# Mutating a minibinder against CbiX

The target is the cobalamin biosynthesis protein CbiX from Oceanospirillum.

Target sequence: MQQQKKVLVLLAHGSRDPRWQEPFHQLTQQITESQNNPVYLAFMELCSPSLEEVVAQVDSQQYQQLEIIPLFFSAGRHLRHDVPQQIEELARKYPQLSIHLQGPIGLHPKMTQTLTELIQDM

Starting binder sequence: SSFEEFLEKLSEDEELGMEYAERVVEKSRGKISKQILKVLLSMMLDSIDDKNSPAYRVLKKVFEKLMDQ

This is the structural model for those sequences.
């Protein structure tokens, strides 16, 4: 197909403990199976692959659009400062990629609704 | 927010927070998969800055218990 291809990158914090990493790997697989865009998992720190490693891989495969989906409940210091700064550096290094950072998925209305439904009768 | 409200309920007494968190986990059965619940707990833990807070300790214990099942 001749249209621009988009890549989804799930961004998690990272952990040295494989038990903490595994749910994110399985989520990545589930999302990949549920839609047509390629999906990668990146970690901010402490384990591989890093965001830079994933972006380099995406660039080598000639994709042009990259959507970063932070798997967090709040913006915090990382999403207000560290990640945007890193993205600016990556955009300069890979000028053919259009990199877009979405807000944290935990602030999505559907996530808020799910939490409300779980706690409202407690 | 609903996440902040949830954390407040976990924060006062670790034993009561533990009891509350376990009831939320039990209520989640049949609504979300165990795998998605593990992702949600990991996301909550990543979002808490104070790793010594009662809320963090409660959620970490719940997460480890689910991983052992």
């Amino acid at each position: 197909m001749q249209q621009q291809k988009k890549v989804l990158v799930l961004l998690a914090h990272g952990s040295r403990d494989p038990r903490w990493q595994e749910p994110f790997h399985q989520l990545t697989q589930q999302i990949t199976e549920s839609q047509n865009n390629p999906v990668y998992l990146a970690f901010m720190e402490l384990c591989s692959p890093s965001l830079e490693e994933v972006v380099a891989q995406v660039d080598s495969q000639q994709y042009q659009q990259l959507e970063i989906i932070p798997l967090f409940f709040s913006a915090g210091r990382h999403l207000r400062h560290d990640v945007p700064q890193q993205i600016e550096e990556l955009a300069r290094k890979y000028p053919q990629l259009s990199i877009h950072l979405q807000g944290p998925i935990g602030l999505h209305p559907k996530m808020t609704q799910t939490l409300t439904e779980l706690i409202q009768d407690m | 927010s609903s996440f902040e409200e949830f954390l407040e309920k976990l924060s006062e007494d670790e034993e009561l927070g533990m009891e509350y968190a376990e009831r939320v986990v039990e209520k989640s059965r049949g609504k979300i998969s165990k795998q998605i619940l593990k992702v949600l707990l990991s996301m909550m833990l990543d979002s808490i800055d104070d790793k010594n807070s009662p809320a963090y300790r409660v959620l970490k214990k719940v997460f480890e218990k689910l991983m052992d099942q």

All structures and binding outcomes here are computed, and none has been measured.

## 1. Is the F63→H mutant predicted to bind more or less avidly than the starting design?

More avidly, and it becomes the current lead. In the binder's fourth helix, F63 lies against target W20 and P23, while the smaller, more polar histidine keeps only W20. Nearby, binder M67 reaches W20 and D68 forms a salt bridge with target R19. The gain may come from these neighbors settling into place, despite lost contacts with target I119 and F24.

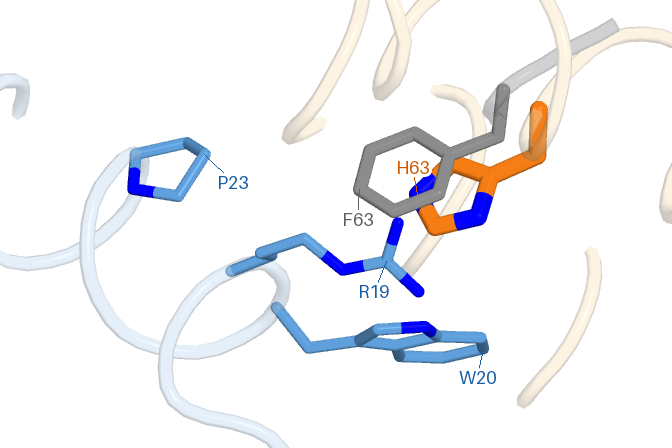
F63→H beside target R19, W20 and P23, with the old side chain gray, the new one orange and target residues blue. Each close-up shows one of several predicted models, with close polar atoms joined by dashes; the text follows the consensus of the predictions, so the two can differ.

## 2. Do the predictions make F3→L with M43→Q worth pursuing?

No, predicted binding is far worse, and no reliable bound arrangement emerges. In the current lead, first-helix F3 touches target F73, and third-helix M43 nestles against target L71, F72 and F73. A polar amide probably suits that oily patch poorly, though this mutant alone cannot separate the mutations.

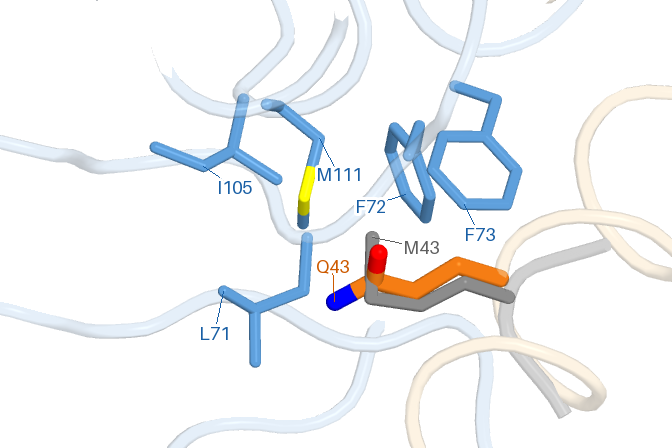
M43→Q with target L71, F72, F73, I105 and M111.

## 3. Are R23→H and K31→R tolerated without loss of predicted affinity?

Yes, it is about unchanged, and the current lead stays. In the second helix, histidine gives up R23's contact with target M122 and only grazes D121. Arginine at 31 replaces a faint touch on target L118 with a salt bridge to E117, but binder V24 and K27 lose hold of L118. Gains and losses may cancel.

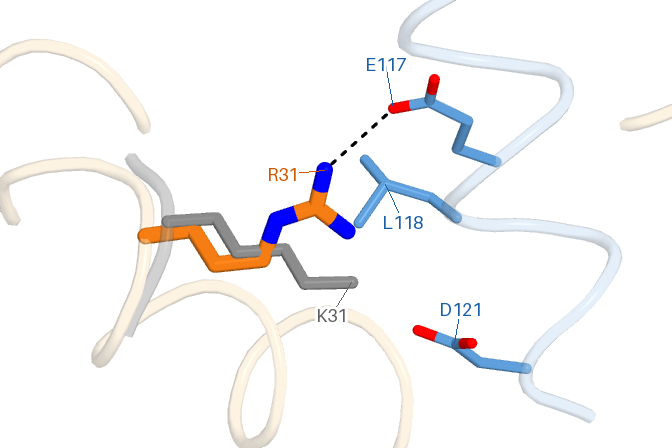
K31→R with target E117, L118 and D121.

## 4. Is binding expected to be more or less avid with E5→M and S28→A?

More avid, so both are carried forward. Neither glutamate nor methionine at first-helix position 5 makes a steady target contact here. In the second helix, alanine rests on target L118 as serine did. Alanine favors helices and presents no hydroxyl to the leucine, which may help, but the contacts show no clear cause and the credit belongs to the pair.

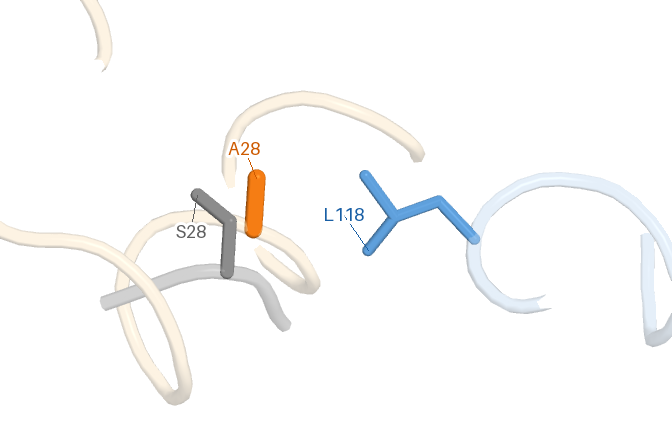
S28→A beside target L118.

## 5. Is the K27→N, L40→M mutant worth pursuing for binding?

Not for binding, which is predicted to stay about level. Second-helix K27 hydrogen-bonds to the backbone of target E117, lies along L118 and M122, and pairs with D121. Asparagine offers just a backbone hydrogen bond, to L118. In the third helix, methionine keeps L40's contact with target M111 but loses F73. The lysine's salt bridge seems dispensable in this combination.

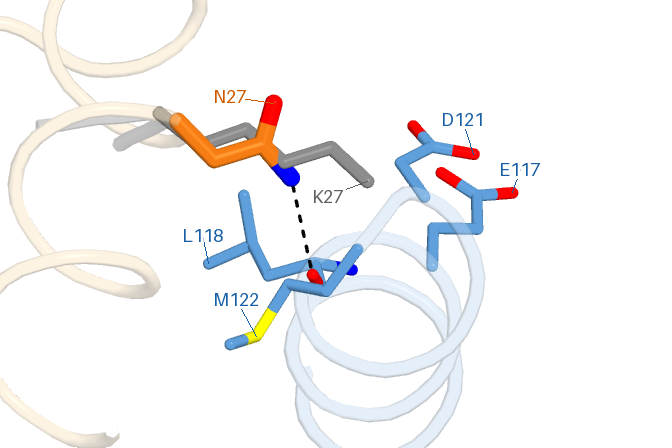
K27→N with target E117, L118, D121 and M122.

## 6. Does predicted affinity survive K27→D with I36→V?

No, it falls. Aspartate loses the lysine's hydrogen bond and salt bridge and only brushes target M122. Its charged side chain cannot donate to a backbone carbonyl, and it brings negative charge near target E117 and D121. That is the likelier cause, since third-helix position 36 skims target L27 and Q30 as either isoleucine or valine.

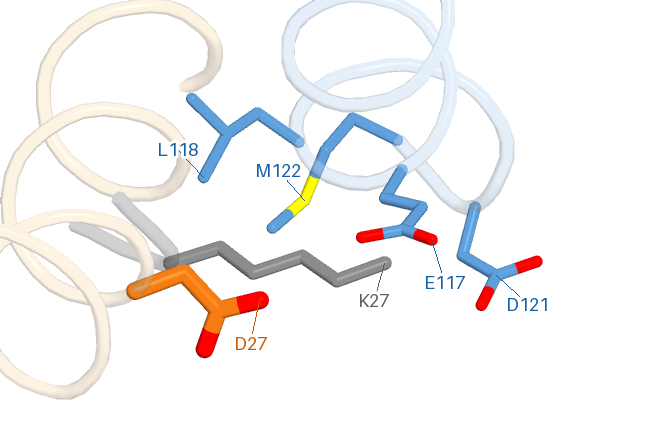
K27→D with target E117, L118, D121 and M122.

## 7. Does M43→Q alone bind more or less avidly than the current lead in the models?

Far less avidly, with no dependable placement on the target. This single mutation shows that replacing the methionine is enough to undo the modelled interface. Glutamine is similar in length, but burying its amide against target L71, F72 and F73 would probably cost hydrogen bonds to water with little in return.

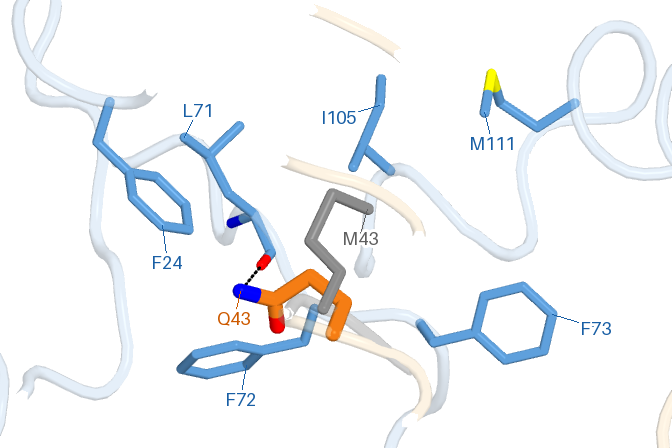
M43→Q with target F24, L71, F72, F73, I105 and M111.

## 8. Is S2→P with F3→L a pair to pursue?

Yes, it is predicted to bind better and becomes the current lead. Binder S2 touches target L115 and hydrogen-bonds to T116, whereas proline lays its ring across T112, L115 and T116. Leucine at 3 keeps target F73 but lets go of L115, and binder M5 now reaches I119. Proline fits well at the start of a helix, and the pair may seat this one more snugly.

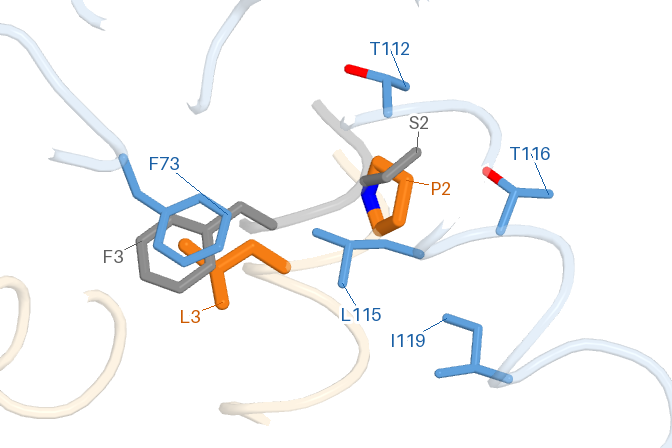
S2→P and F3→L with target F73, T112, L115, T116 and I119.

## 9. Can the binder take K27→L and Q35→K without losing predicted affinity?

No, some is lost. Leucine cannot make K27's hydrogen bonds to the backbone of target E117 and Q120, and it hardly reaches L118 and M122. Third-helix position 35 trades contact with target Q26 for a hydrogen bond to Q30. Binder K31 gains a salt bridge to D121, but M5 and F6 leave target I119. The lost anchoring plausibly outweighs the new polar contacts.

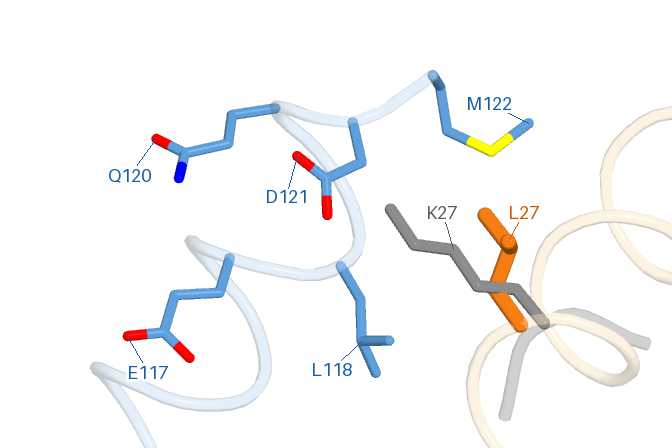
K27→L with target E117, L118, Q120, D121 and M122.

## 10. Should A28→M with M44→L bind more or less avidly?

Less avidly, by prediction. Position 28 still touches target L118, and third-helix position 44 still touches F73. However, binder K27 loses its hydrogen bond to E117, and M5 slips off I119. A longer side chain at 28 may nudge the helix away, or branched leucine may fit F73 less well than flexible methionine.

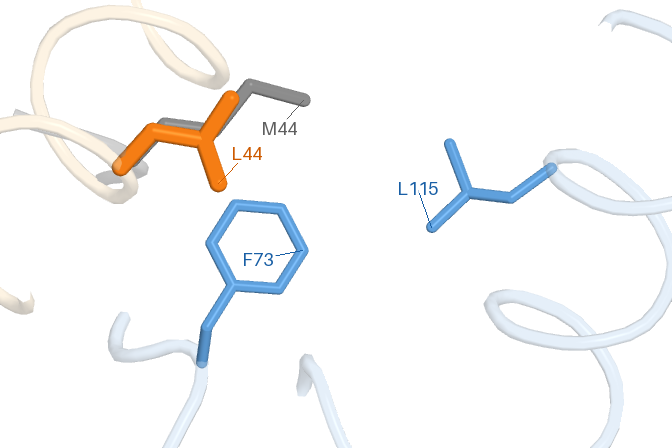
M44→L with target F73 and L115.

## 11. Is there a binding reason to pursue K27→R with D46→S?

No, predicted binding is about the same, and the current lead stands. Arginine keeps the lysine's backbone hydrogen bonds, adds one to target L118 and reaches M122. Third-helix position 46 touches target H13 as either aspartate or serine. Lost contacts with target T116 and L27 may offset the additions. So far, the tolerated replacements at 27 are both hydrogen-bond donors.

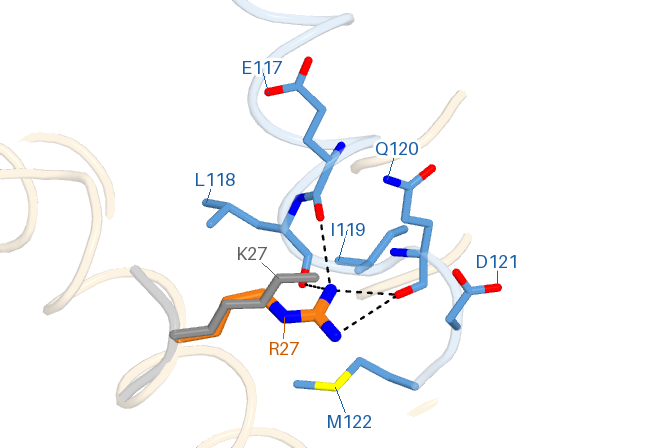
K27→R with target E117, L118, I119, Q120, D121 and M122.

## 12. Are K38→Y and D46→E tolerated without a drop in computed affinity?

No, it drops. In the third helix, tyrosine keeps K38's contact with target P23 and adds W20, while glutamate touches H13 just as aspartate does. The contacts do not explain the decline, but they show that touching more of the target need not improve a design.

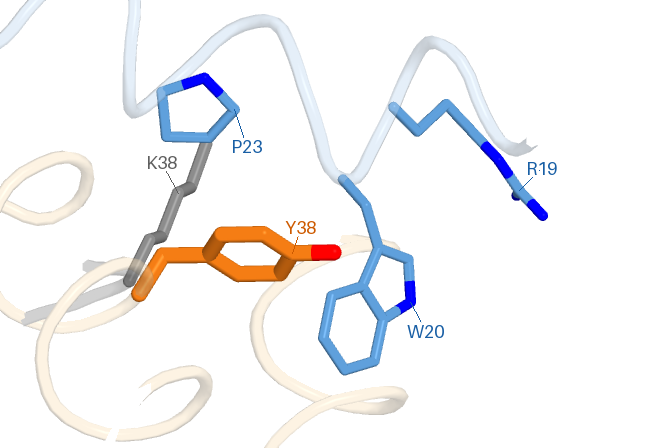
K38→Y with target R19, W20 and P23.

## 13. How avidly is the A28→Q, L45→G mutant expected to bind?

Far less avidly than the current lead. Glutamine stays on target L118 and adds a hydrogen bond to its backbone. In the third helix, glycine all but abandons L45's contact with target W20. Contacts with target T112, I119 and M122 also go, while others form. Glycine probably leaves a gap and loosens the helix, though extra bulk at 28 may contribute.

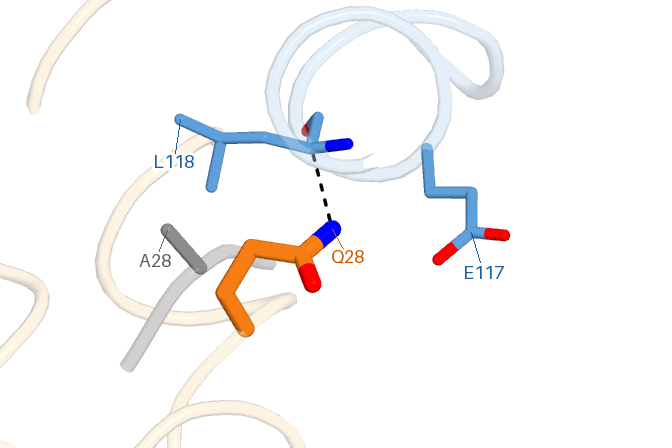
A28→Q with target E117 and L118.

## 14. Is R23→K worth taking further?

Not for binding, as the prediction is about unchanged. Lysine keeps the positive charge but only glances off target M122, where arginine rests. Far away, binder E64 gains a salt bridge to target R19. Together with the histidine mutant, this suggests that position 23 contributes little.

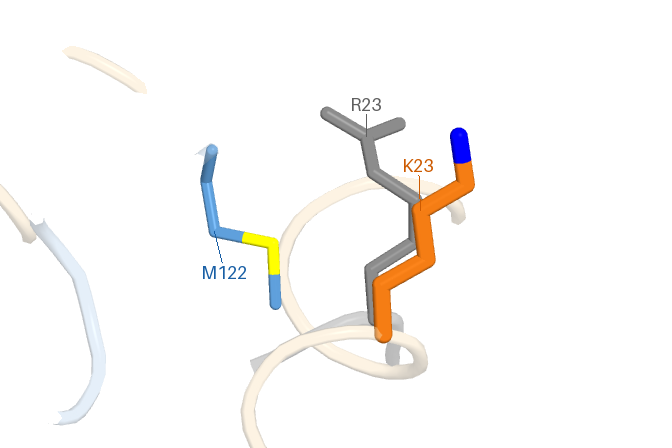
R23→K beside target M122.

## 15. Is predicted affinity preserved with F6→I and L45→Y?

No, it declines. First-helix position 6 still meets target I119, and position 45 still meets W20. Elsewhere, binder P2 loses target T116, and D68 loses its salt bridge to R19. Both sites retain a largely nonpolar side chain, so altered shape may be shifting the helices, with neither mutation singled out.

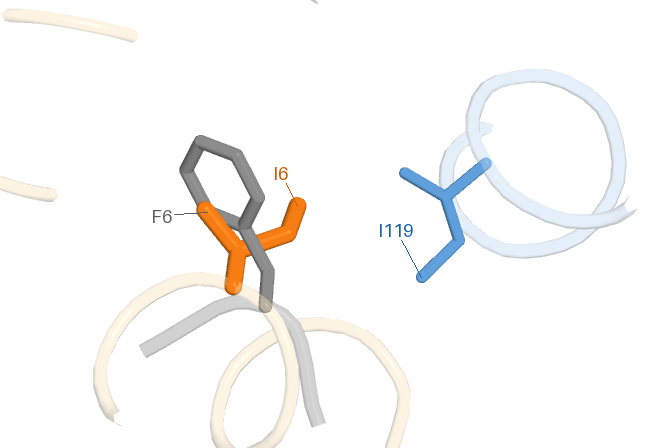
F6→I beside target I119.

## 16. Do P2→H and S42→M make modelled binding more or less avid?

Far less avid. Histidine hydrogen-bonds to target T116 but surrenders proline's contacts with T112 and L115, and binder M5 leaves I119. In the third helix, methionine meets target W20 and F24, as the much smaller serine does. A poorly seated first helix, crowding at 42, or both could be responsible.

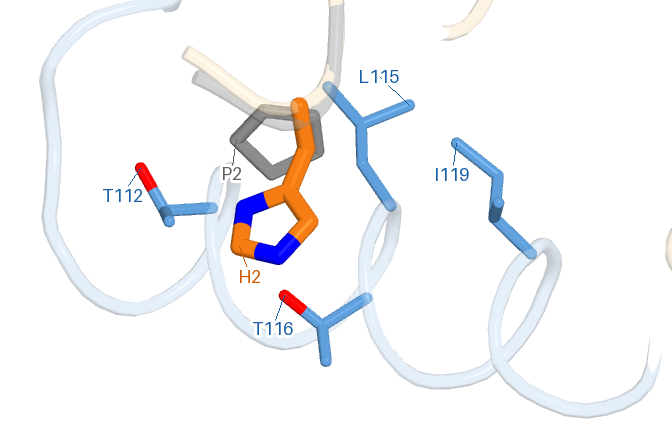
P2→H with target T112, L115, T116 and I119.

## 17. Does L40→I with K60→F merit pursuit?

Yes, predicted binding improves, and this becomes the current lead. Isoleucine keeps the leucine's contact with target M111 and also reaches F73. In the fourth helix, K60 has no lasting contact in the preceding lead, whereas phenylalanine lies against target W20. Binder E64 gains a salt bridge to R19, though it also nears the like-charged D17. Fuller coverage of the target's aromatic residues plausibly explains the pair's gain.

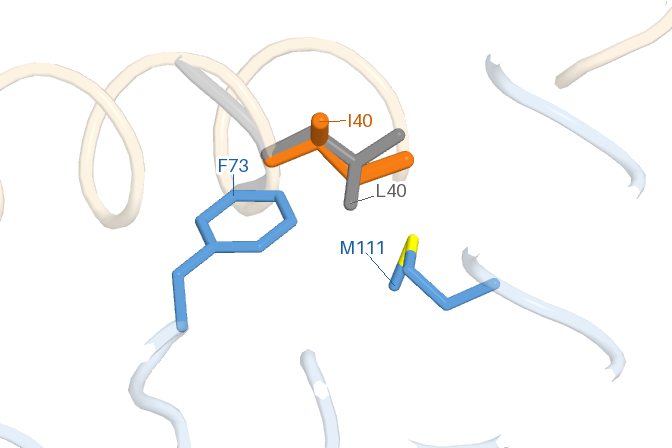
L40→I with target F73 and M111.

## 18. Is Q35→A tolerated without loss of predicted affinity?

Yes, it stays about the same, and the mutation is not kept. Alanine loses the hydrogen bond to target Q26 but still touches that residue, and binder K31 gains contact with L118. The hydrogen bond appears to add little, perhaps because water can replace it.

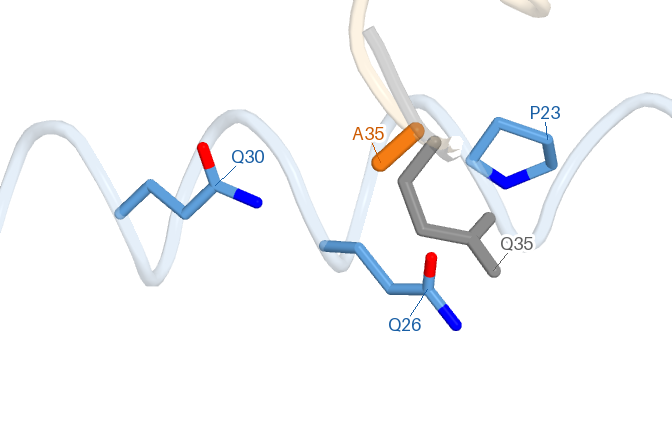
Q35→A with target P23, Q26 and Q30.

## The overall best design

The lead from mutant 17 is predicted to bind far better than the starting design, with a confidently modelled interface. It carries S2→P, F3→L, E5→M, S28→A, L40→I, K60→F and F63→H.

Final binder sequence: SPLEMFLEKLSEDEELGMEYAERVVEKARGKISKQILKVILSMMLDSIDDKNSPAYRVLFKVHEKLMDQ

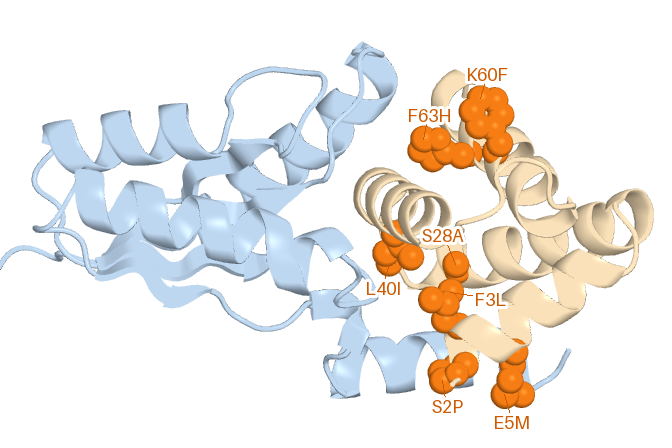
The final complex, with the target pale blue, the binder pale orange and side chains that differ from the start shown as orange spheres.

## What does CbiX want from a binder?

The predictions favor nonpolar coverage of the target's hydrophobic surface. Binder M43 against target L71, F72 and F73 is the clearest requirement, supported by L3, I40 and M44 around F73. Target W20 is best served by binder L45, F60 and H63, with acidic E64 and D68 pairing with R19 nearby.

Along the target's C-terminal helix, the models favor proline at binder position 2, hydrophobic M5 and F6 against I119, and a small alanine at 28 against L118. Position 27 appears to need a hydrogen-bond donor for the target backbone, such as lysine, arginine or asparagine. Positions 23 and 35 look more forgiving.

The main thing to avoid is polar glutamine at 43. The predictions also disfavor aspartate or leucine at 27, larger residues at 28 or 42, histidine at 2, and glycine or tyrosine at 45, although each of these was tested only alongside another mutation.